Mutational analysis of an antibody Fv designed against a DUF4357 domain

The target was a DUF4357 domain-containing protein from Bacilli.

Target sequence: MGTLGHKVFENLTEVKTQIEKPETSYNEDKLLLYLKRKSRKSGITIEATCKQTNEGFVVLKGSHIETIDSESIPSGIKDIRKKSQVDVNGILQEDVLFRSPSYAAAFVVGGHANGLTEWKAENGKTLKEIEHIHESTE

Starting Fv, with VH and VL each numbered sequentially: VH: EVQLVESGAEVVKPGASVKMSCKASGYTLAGSVMHWIKQTPGQGLEWIGAINLGRDMTSYTQKFKVKATLTSDKSSSTAYMQLSSLTSEDSAVYFCARSIRGPYGALLYWGQGTSVTVSS VL: DIVMTQSPASLTVSLGQRATISCRASKSLALLFHIFLHWYQQRPGQPPKLLIYLASNLQSGVPARFNGSGSGTDFTLNIHPVEEEDAATYYCQHGYSSTSTFGSGTKLEIK

Backbone model:
């Protein structure tokens, strides 16, 4: 646990989306989301895991981070990627917290990404589908 | 298909330096990681280091941090390794290798090896 | 650095029998849902060839008689049934961190 706080990048620009978060018991005490995407540039499948928490989306240590930035990458994400502890093989060495699922996805893929569709729970539901279910029950 | 072609055998004197190359042929995807491995008779395989062409960064085993220098030329898809202050213990075959599974360090493509002989 | 201890150093197995090679890491190689351990075969005069990646995944083109297993720090490569072409040296390797280490190797001979 101990290092999450020091990896928050406060100056990230994001559009604040006020989404009612599902009750944590939906996935018990651990809501894990998975991103699996074939890199168009390298042809390698990128696999990452993030943990949805009350503080945001934590991209977990051990996730594969695309090493090539796309030309369209947001500058704030480019800076975070440059500063992050990613080893020579593209493996993230410390957890990184994001306030937005799209920023978490962009961090992983090195370009523009829609976190609502890229992040999926173990059962295959996208984050958008999970949030839609809760909105419907309101 | 990716093939790795290494430079030819080297016979060098103690104290000298040698620079060998590893060129990827065929289609080469950007952001690849090139690894270098030493093999001497009786000692098996020793991982030396790696260079990530996408992030312009290197990593070395402690033993090789001073001995080896990894560089690359992105335009020609060529990686280089320079060995300095050569001794007889540096006589070995040196492989370059590349991972198709990138982030996991599994080495799918291997060069045929560059033989270095350090002799007086 | 993670120490990779491989045993036995050499192994002689009858044709058709099972060869079992062990590899132990000084630190768990598991991170998230992946185990960063790989196995290689090297025949004399040739570069190493990837057999198994991530502990248990068979690389394309490798015969099904090769099987990798294990978790955490202890790993096993099994070859069953052993064939004449399997005479080679086998290495484990971790890809867990920014550096990597190979095991010392196991020479397999077929009698």
């Amino acid at each position: 646990m101990g290092t999450l706080g020091h990896k928050v990048f406060e100056n990230l620009t994001e559009v604040k989306t006020q989404i009612e978060k599902p009750e944590t018991s939906y996935n018990e005490d651990k809501l894990l989301l998975y991103l699996k995407r074939k890199s168009r540039k390298s042809g390698i499948t990128i696999e990452a895991t993030c943990k949805q928490t009350n503080e945001g989306f934590v991209v977990l240590k051990g996730s594969h981070i695309e090493t090539i930035d796309s030309e369209s990458i947001p500058s704030g994400i480019k800076d975070i990627r440059k500063k992050s502890q990613v080893d020579v093989n593209g493996i993230l060495q410390e957890d990184v917290l994001f306030r937005s699922p799209s920023y978490a996805a962009a961090f992983v893929v090195g370009g523009h990404a829609n976190g609502l569709t890229e992040w999926k729970a173990e059962n295959g539901k996208t984050l958008k589908e999970i949030e839609h279910i809760h909105e419907s029950t309101e | 298909e990716v093939q790795l072609v290494e430079s030819g055998a080297e016979v060098v004197k103690p104290g000298a330096s040698v620079k060998m190359s590893c060129k990827a042929s065929g289609y080469t995807l950007a952001g690849s990681v090139m690894h270098w491995i030493k093999q001497t008779p009786g000692q098996g395989l020793e991982w030396i280091g790696a260079i990530n062409l996408g992030r312009d960064m290197t990593s070395y085993t402690q033993k090789f941090k001073v001995k080896a220098t990894l560089t690359s030329d992105k335009s020609s898809s060529t990686a280089y390794m320079q060995l300095s202050s050569l001794t007889s213990e540096d006589s070995a075959v040196y492989f370059c290798a590349r991972s198709i599974r990138g982030p996991y360090g599994a080495l799918l493509y291997w060069g045929q090896g560059t033989s270095v002989t350090v002799s007086s | 650095d993670i120490v990779m201890t491989q045993s036995p150093a050499s192994l002689t197995v009858s044709l058709g029998q099972r060869a079992t090679i062990s590899c132990r890491a000084s630190k768990s190689l598991a991170l998230l849902f992946h185990i960063f351990l790989h196995w290689y075969q090297q025949r004399p005069g040739q570069p190493p060839k990837l057999l198994i990646y991530l502990a248990s995944n068979l690389q394309s083109g490798v015969p099904a008689r090769f099987n990798g297993s294990g978790s955490g720090t202890d790993f096993t490569l099994n070859i069953h049934p052993v064939e004449e072409e399997d005479a080679a040296t086998y290495y484990c390797q971790h890809g867990y961190s920014s550096t990597s280490t190979f095991g010392s190797g196991t020479k397999l001979e077929i009698k």

All structures and binding effects described here came from computation rather than measurement.

1. The first design combined VH isoleucine 51 to valine, VH proline 103 to valine and VL leucine 31 to serine. Ile51 had grazed target Val88, Pro103 had packed against target His64 and Ile91, and Leu31 against target Lys61 and Gly62. Against the starting Fv, which served as the template, this variant lost heavily on predicted affinity. No reliable binding pose emerged, so the loss could not be traced to particular contacts.

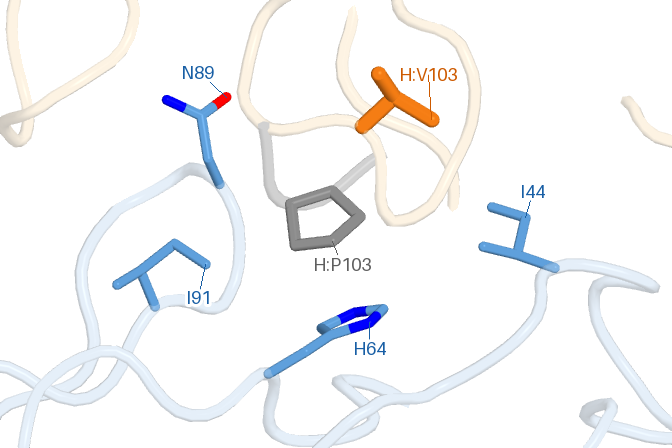
VH proline 103 to valine, overlaid on the template's pose near target Ile44, His64, Asn89 and Ile91, with the old side chain gray, the new one orange and target residues blue. Dashes in these pictures mark polar contacts in a single prediction; the text counts only contacts that most of the models share.

2. The next design carried VH glycine 102 to phenylalanine, VH proline 103 to valine and VL leucine 32 to phenylalanine. Gly102 had brushed target Ile44 and Asn89, Pro103 lay against His64 and Ile91, and Leu32 against target Thr49, Leu60 and Gly62. The predicted result was a large setback. Again the Fv could not be placed with confidence. The shared loss of Pro103 was a possible cause, though the two added aromatic rings might also have crowded the interface.

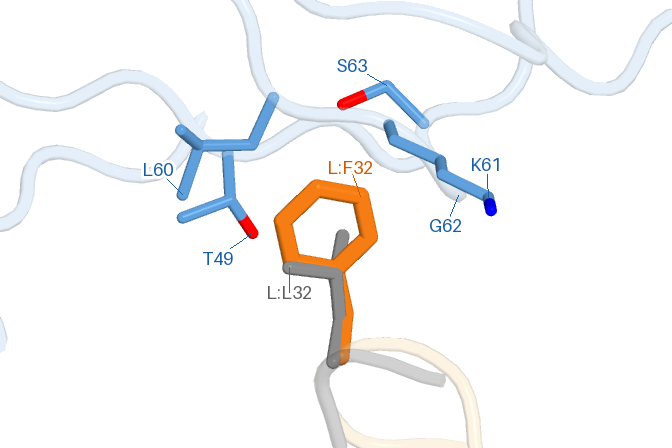
VL leucine 32 to phenylalanine, overlaid on the template's pose near target Thr49, Leu60 and Gly62.

3. VL phenylalanine 33 to lysine replaced a CDR-L1 ring that had packed on target Leu32 and Tyr34. Computed affinity went up, and this design became the template. Lys33 kept only the Tyr34 contact, so the contacts did not explain the gain. Possibly an exposed site suited a side chain that could rest its aliphatic stem on the tyrosine while leaving its charge in water.

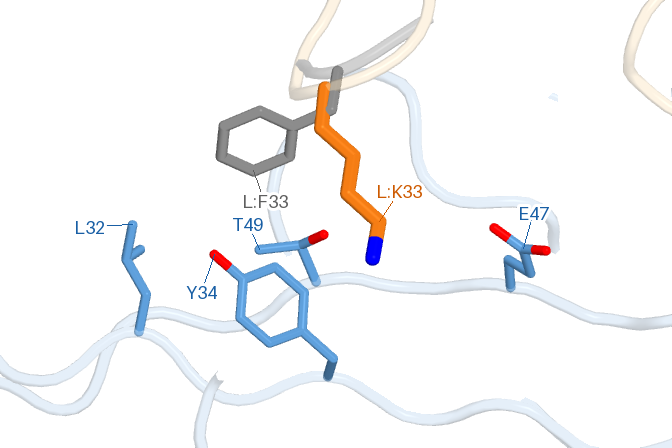
VL phenylalanine 33 to lysine, with target Leu32, Tyr34, Glu47 and Thr49.

4. VH glycine 102 to aspartate was paired with VL serine 98 to proline. The glycine had made slight contact with target Ile44, and the serine had packed on target Asp87. Given both mutations, the Fv was expected to bind better, and both were carried forward. Asp102 packed on Ile44 and formed a backbone hydrogen bond with target His64, while Pro98 stayed against Asp87. Neighbouring VL Ser97 traded a backbone hydrogen bond with target Asn89 for new bonds to Asp87 and Asn89, and packed on the latter. Proline may have steadied CDR-L3 in this arrangement, although neither mutation was tested alone.

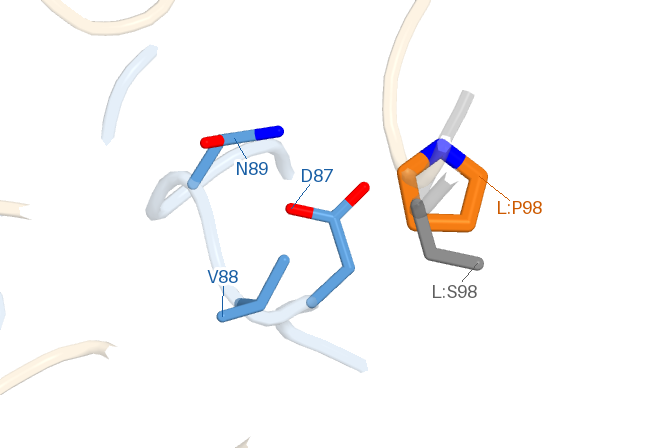
VL serine 98 to proline, with target Asp87, Val88 and Asn89.

5. VH leucine 29 to serine shortened a CDR-H1 side chain resting on target Ser42. Its effect was to leave predicted binding essentially as it was, and the template was kept. Ser29 still reached Ser42, suggesting that this contact needed little hydrophobic bulk. Several CDR-H3 contacts lapsed without evident cost, including the hydrogen bond from VH Tyr104 to target Glu47.

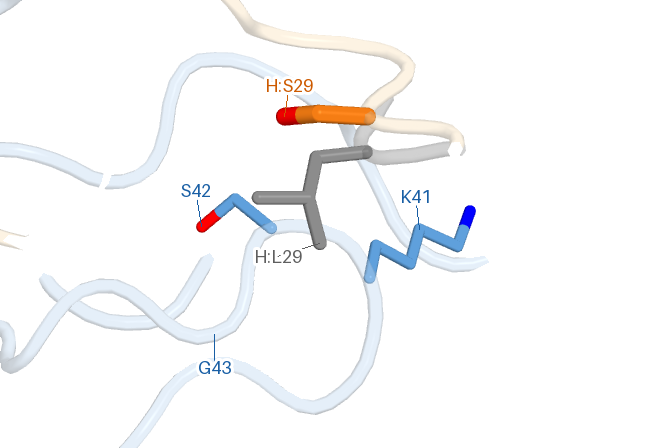
VH leucine 29 to serine, with target Lys41, Ser42 and Gly43.

6. VH threonine 28 to asparagine, VH glycine 54 to alanine and VL serine 100 to glutamate were introduced together. Only Gly54 had made any steady contact, a light one with target Thr67. The variant lost to the template on predicted affinity. Ala54 packed on Thr67, Glu100 hydrogen-bonded to target Asn89, and Asn28 stayed clear. Packing on target Val88 increased, but VL Ser97 no longer packed on Asn89, and CDR-H3 lost contacts. The glutamate may have disturbed Ser97 or been disfavored near the acidic target Asp87.

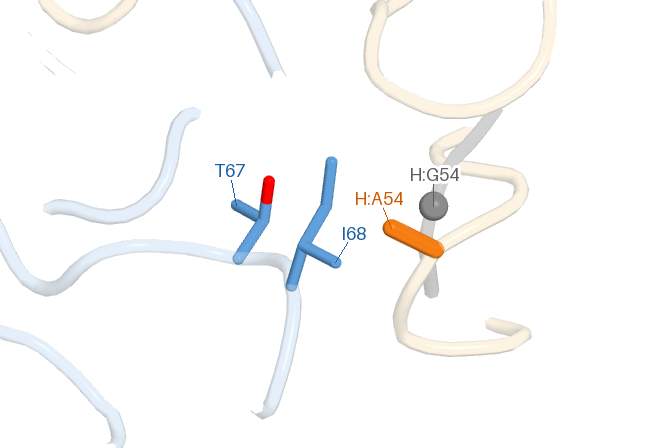
VH glycine 54 to alanine, with target Thr67 and Ile68.

7. VH aspartate 102 to serine altered the residue that packed on target Ile44 and made a backbone hydrogen bond with His64. In prediction this was a neutral change, and it was not adopted. Ser102 only skimmed target Ile44 and Thr45. The aspartate's charge and contacts therefore seemed dispensable, which hinted that VL Pro98 had mattered more in design 4.

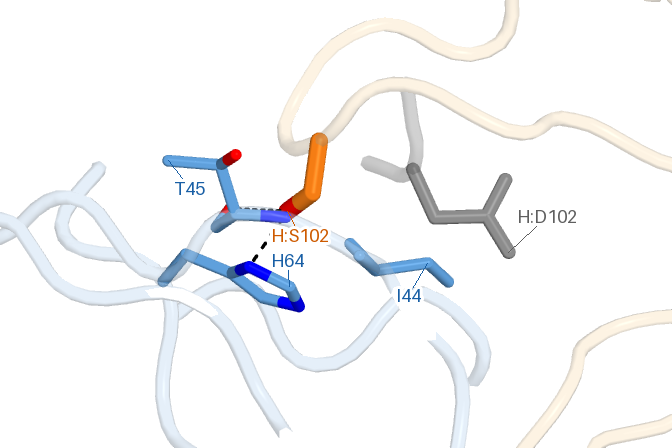
VH aspartate 102 to serine, with target Ile44, Thr45 and His64.

8. VH proline 103 to histidine changed the CDR-H3 residue lying against target His64, Asn89 and Ile91. Computed affinity went down. His103 made no lasting contact with the target, and VL Ser97 lost its packing on Asn89, losses that a few new contacts elsewhere did not offset. Proline probably supplied both a compact nonpolar surface and a fixed loop shape, a reading consistent with the two valine-containing designs.

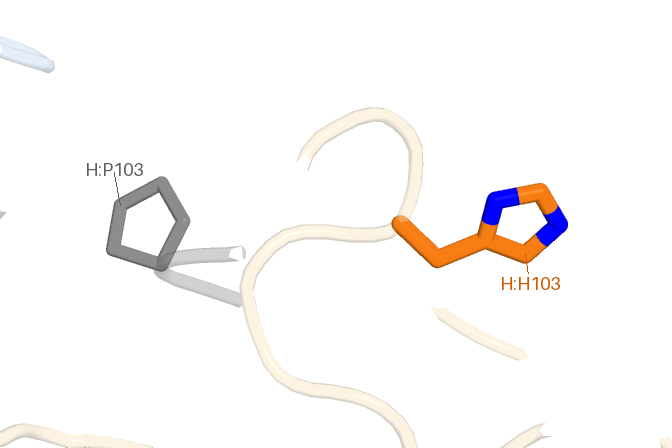
VH proline 103 to histidine, with the template overlaid on the new pose and no target residue near enough to be drawn.

9. VH glycine 31 to methionine added a side chain where CDR-H1 had lightly touched target Thr67 and Ile68. With it, the Fv was expected to bind no differently, and the template stood. Met31 packed on target Ser42 and Ile68, and VH Tyr27 bonded to the Ser42 backbone, while VH Asp102 left Ile44. The site evidently had room, but hydrophobic filling appeared to bring no net benefit.

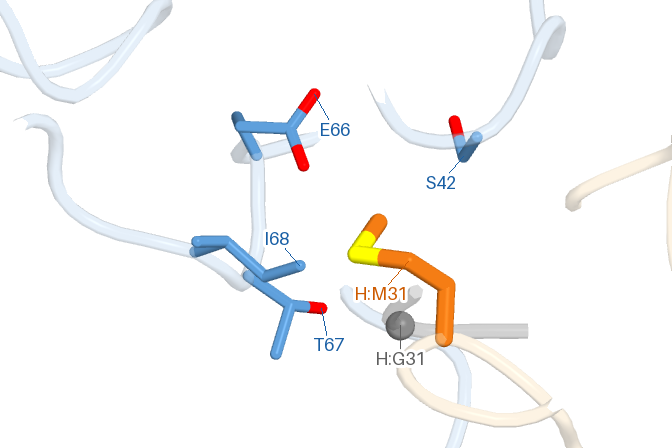
VH glycine 31 to methionine, with target Ser42, Glu66, Thr67 and Ile68.

10. VH tyrosine 104 to arginine was combined with VL glycine 95 to serine. The tyrosine had hydrogen-bonded to target Glu47, whereas the glycine had no steady contact. Together they reduced predicted binding. Arg104 formed a salt bridge with Glu47 and packed on target Ile91, while VH Pro103 lost its own Ile91 contact. The arginine may have displaced the proline, although Ser95, still away from the target, could have altered CDR-L3.

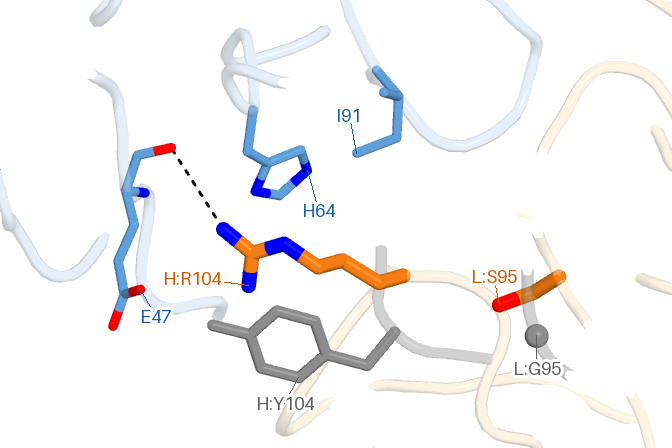
VH tyrosine 104 to arginine and VL glycine 95 to serine, with target Glu47, His64 and Ile91.

11. This design changed VH leucine 29 to valine, glycine 31 to aspartate and isoleucine 100 to arginine. Leu29 had packed on target Ser42, Gly31 had grazed Thr67 and Ile68, and Ile100 had grazed Ile44. The variant won on predicted affinity and became the template. Val29 retained Ser42, Asp31 packed on Thr67 and hydrogen-bonded to it, and Arg100 made no persistent contact. VH Arg55 gained a bond to the target Ile65 backbone and packing on Gly90, and VH Arg101 paired backbone to backbone with target Thr45. This polar network plausibly explained the gain, though no single mutation could be credited.

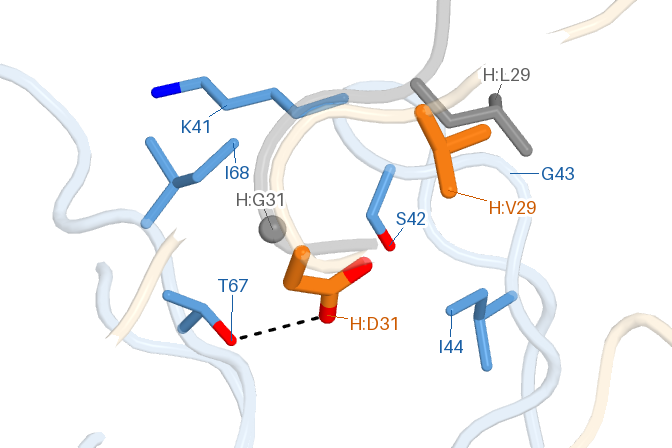
VH glycine 31 to aspartate and leucine 29 to valine, with target Ser42, Ile44, Thr67 and Ile68.

12. VH alanine 30 to lysine accompanied VH arginine 101 to leucine. Ala30 had packed on target Ile68, and Arg101 had bonded through its backbone to Thr45 while lying near the like charge of target Lys38. The predicted change was neutral, and neither mutation was kept. Leu101 preserved the backbone bond, but Lys30 lost Ile68. Relief of repulsion may have balanced lost packing, or both may have been minor.

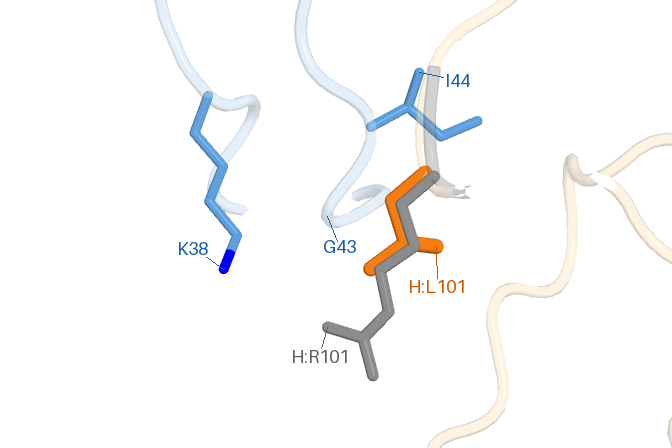
VH arginine 101 to leucine, with target Lys38, Gly43 and Ile44.

13. VH methionine 57 to glutamine was joined by VH tyrosine 104 to arginine and VL serine 100 to glutamate. Met57 had packed on target Asp87 and Val88, Tyr104 had packed on and bonded to Glu47, and Ser100 had no stable contact. Computed affinity fell sharply. The pose shifted: Gln57 bonded to the target Val86 backbone but left Asp87, Arg104 moved from Glu47 to His64 and Ile91, and Glu100 bonded to Asn89. The backbone bonds to target Ile65 and Thr45 disappeared, suggesting that the new contacts came at the expense of the established fit.

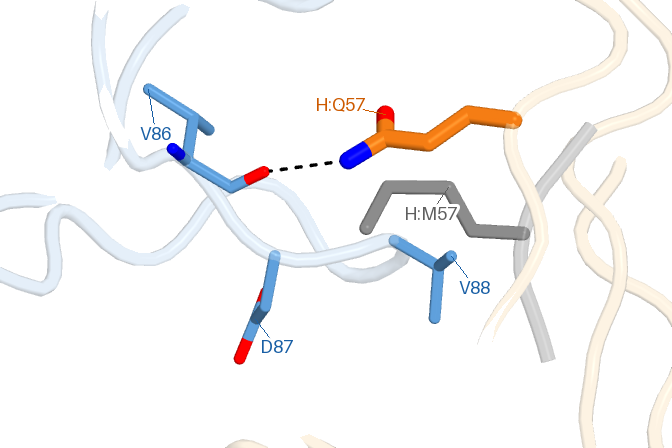
VH methionine 57 to glutamine, with target Val86, Asp87 and Val88.

14. VH methionine 57 to glutamine and VH arginine 101 to leucine were combined with VL histidine 34 to tyrosine. Met57 had covered target Asp87 and Val88, Arg101 had bonded to the Thr45 backbone, and His34 to target Glu47. So changed, the Fv was expected to bind worse. Gln57 kept that packing and added the Val86 backbone bond, and Tyr34 still bonded to Glu47. However, Leu101 lost the Thr45 bond, VH Tyr104 lost its Glu47 bond, and VL Ser97 stopped packing on Asn89. Since Leu101 had been tolerated in design 12, the glutamine or the bulkier tyrosine seemed the likelier cause.

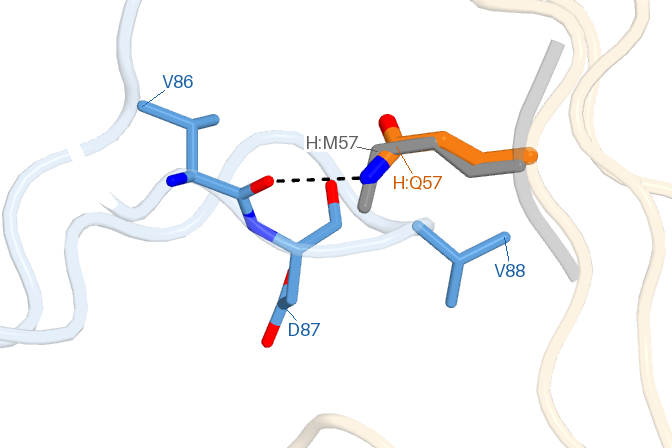
VH methionine 57 to glutamine, with target Val86, Asp87 and Val88.

15. VH arginine 101 to valine was paired with VL leucine 31 to phenylalanine. Arg101 had bonded to the target Thr45 backbone near Lys38, and Leu31 had packed on target Gly62. The pair weakened predicted binding. Val101 kept the backbone bond and Phe31 reached both Lys61 and Gly62, but adjacent VL Leu32 lost target Leu60. The larger ring may have pushed CDR-L1 out of position, though an effect of valine could not be excluded.

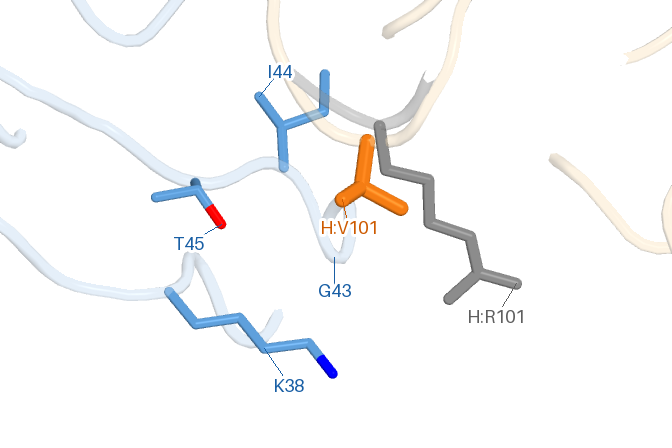
VH arginine 101 to valine, with target Lys38, Gly43, Ile44 and Thr45.

The best Fv overall was design 11, carrying VH Val29, Asp31, Arg100 and Asp102 with VL Lys33 and Pro98. It was predicted to bind far better than the starting Fv, with moderate confidence in the modelled interface.

Final sequence: VH: EVQLVESGAEVVKPGASVKMSCKASGYTVADSVMHWIKQTPGQGLEWIGAINLGRDMTSYTQKFKVKATLTSDKSSSTAYMQLSSLTSEDSAVYFCARSRRDPYGALLYWGQGTSVTVSS VL: DIVMTQSPASLTVSLGQRATISCRASKSLALLKHIFLHWYQQRPGQPPKLLIYLASNLQSGVPARFNGSGSGTDFTLNIHPVEEEDAATYYCQHGYSPTSTFGSGTKLEIK

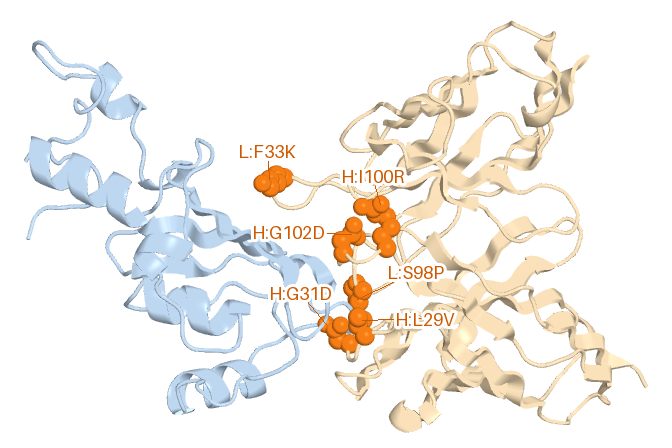
The final complex, with the target pale blue, the Fv pale orange and side chains differing from the start shown as orange spheres.

The predictions favored compact packing supported by well-placed hydrogen bonds. Target His64 and Ile91 were best met by proline at VH 103, and the Asp87 to Asn89 loop by VH Asn52, Met57 and Ser59 with a serine and proline at VL 97 and 98. Target Thr67 suited polar partners, VH Asp31 and Arg55, while Thr45 engaged the VH 101 backbone. Target Glu47 was served by hydrogen bonds from VH Tyr104 and VL His34, the surface around Leu60 and Gly62 by leucines at VL 31 and 32, and target Tyr34 by lysine at VL 33. VH 29 and 102 tolerated small side chains. The clearest change to avoid was replacing VH Pro103. Arginine at VH 104, glutamine at VH 57, glutamate at VL 100 and phenylalanine at VL 31 or 32 also appeared only in designs with weaker predicted binding, although always alongside other mutations.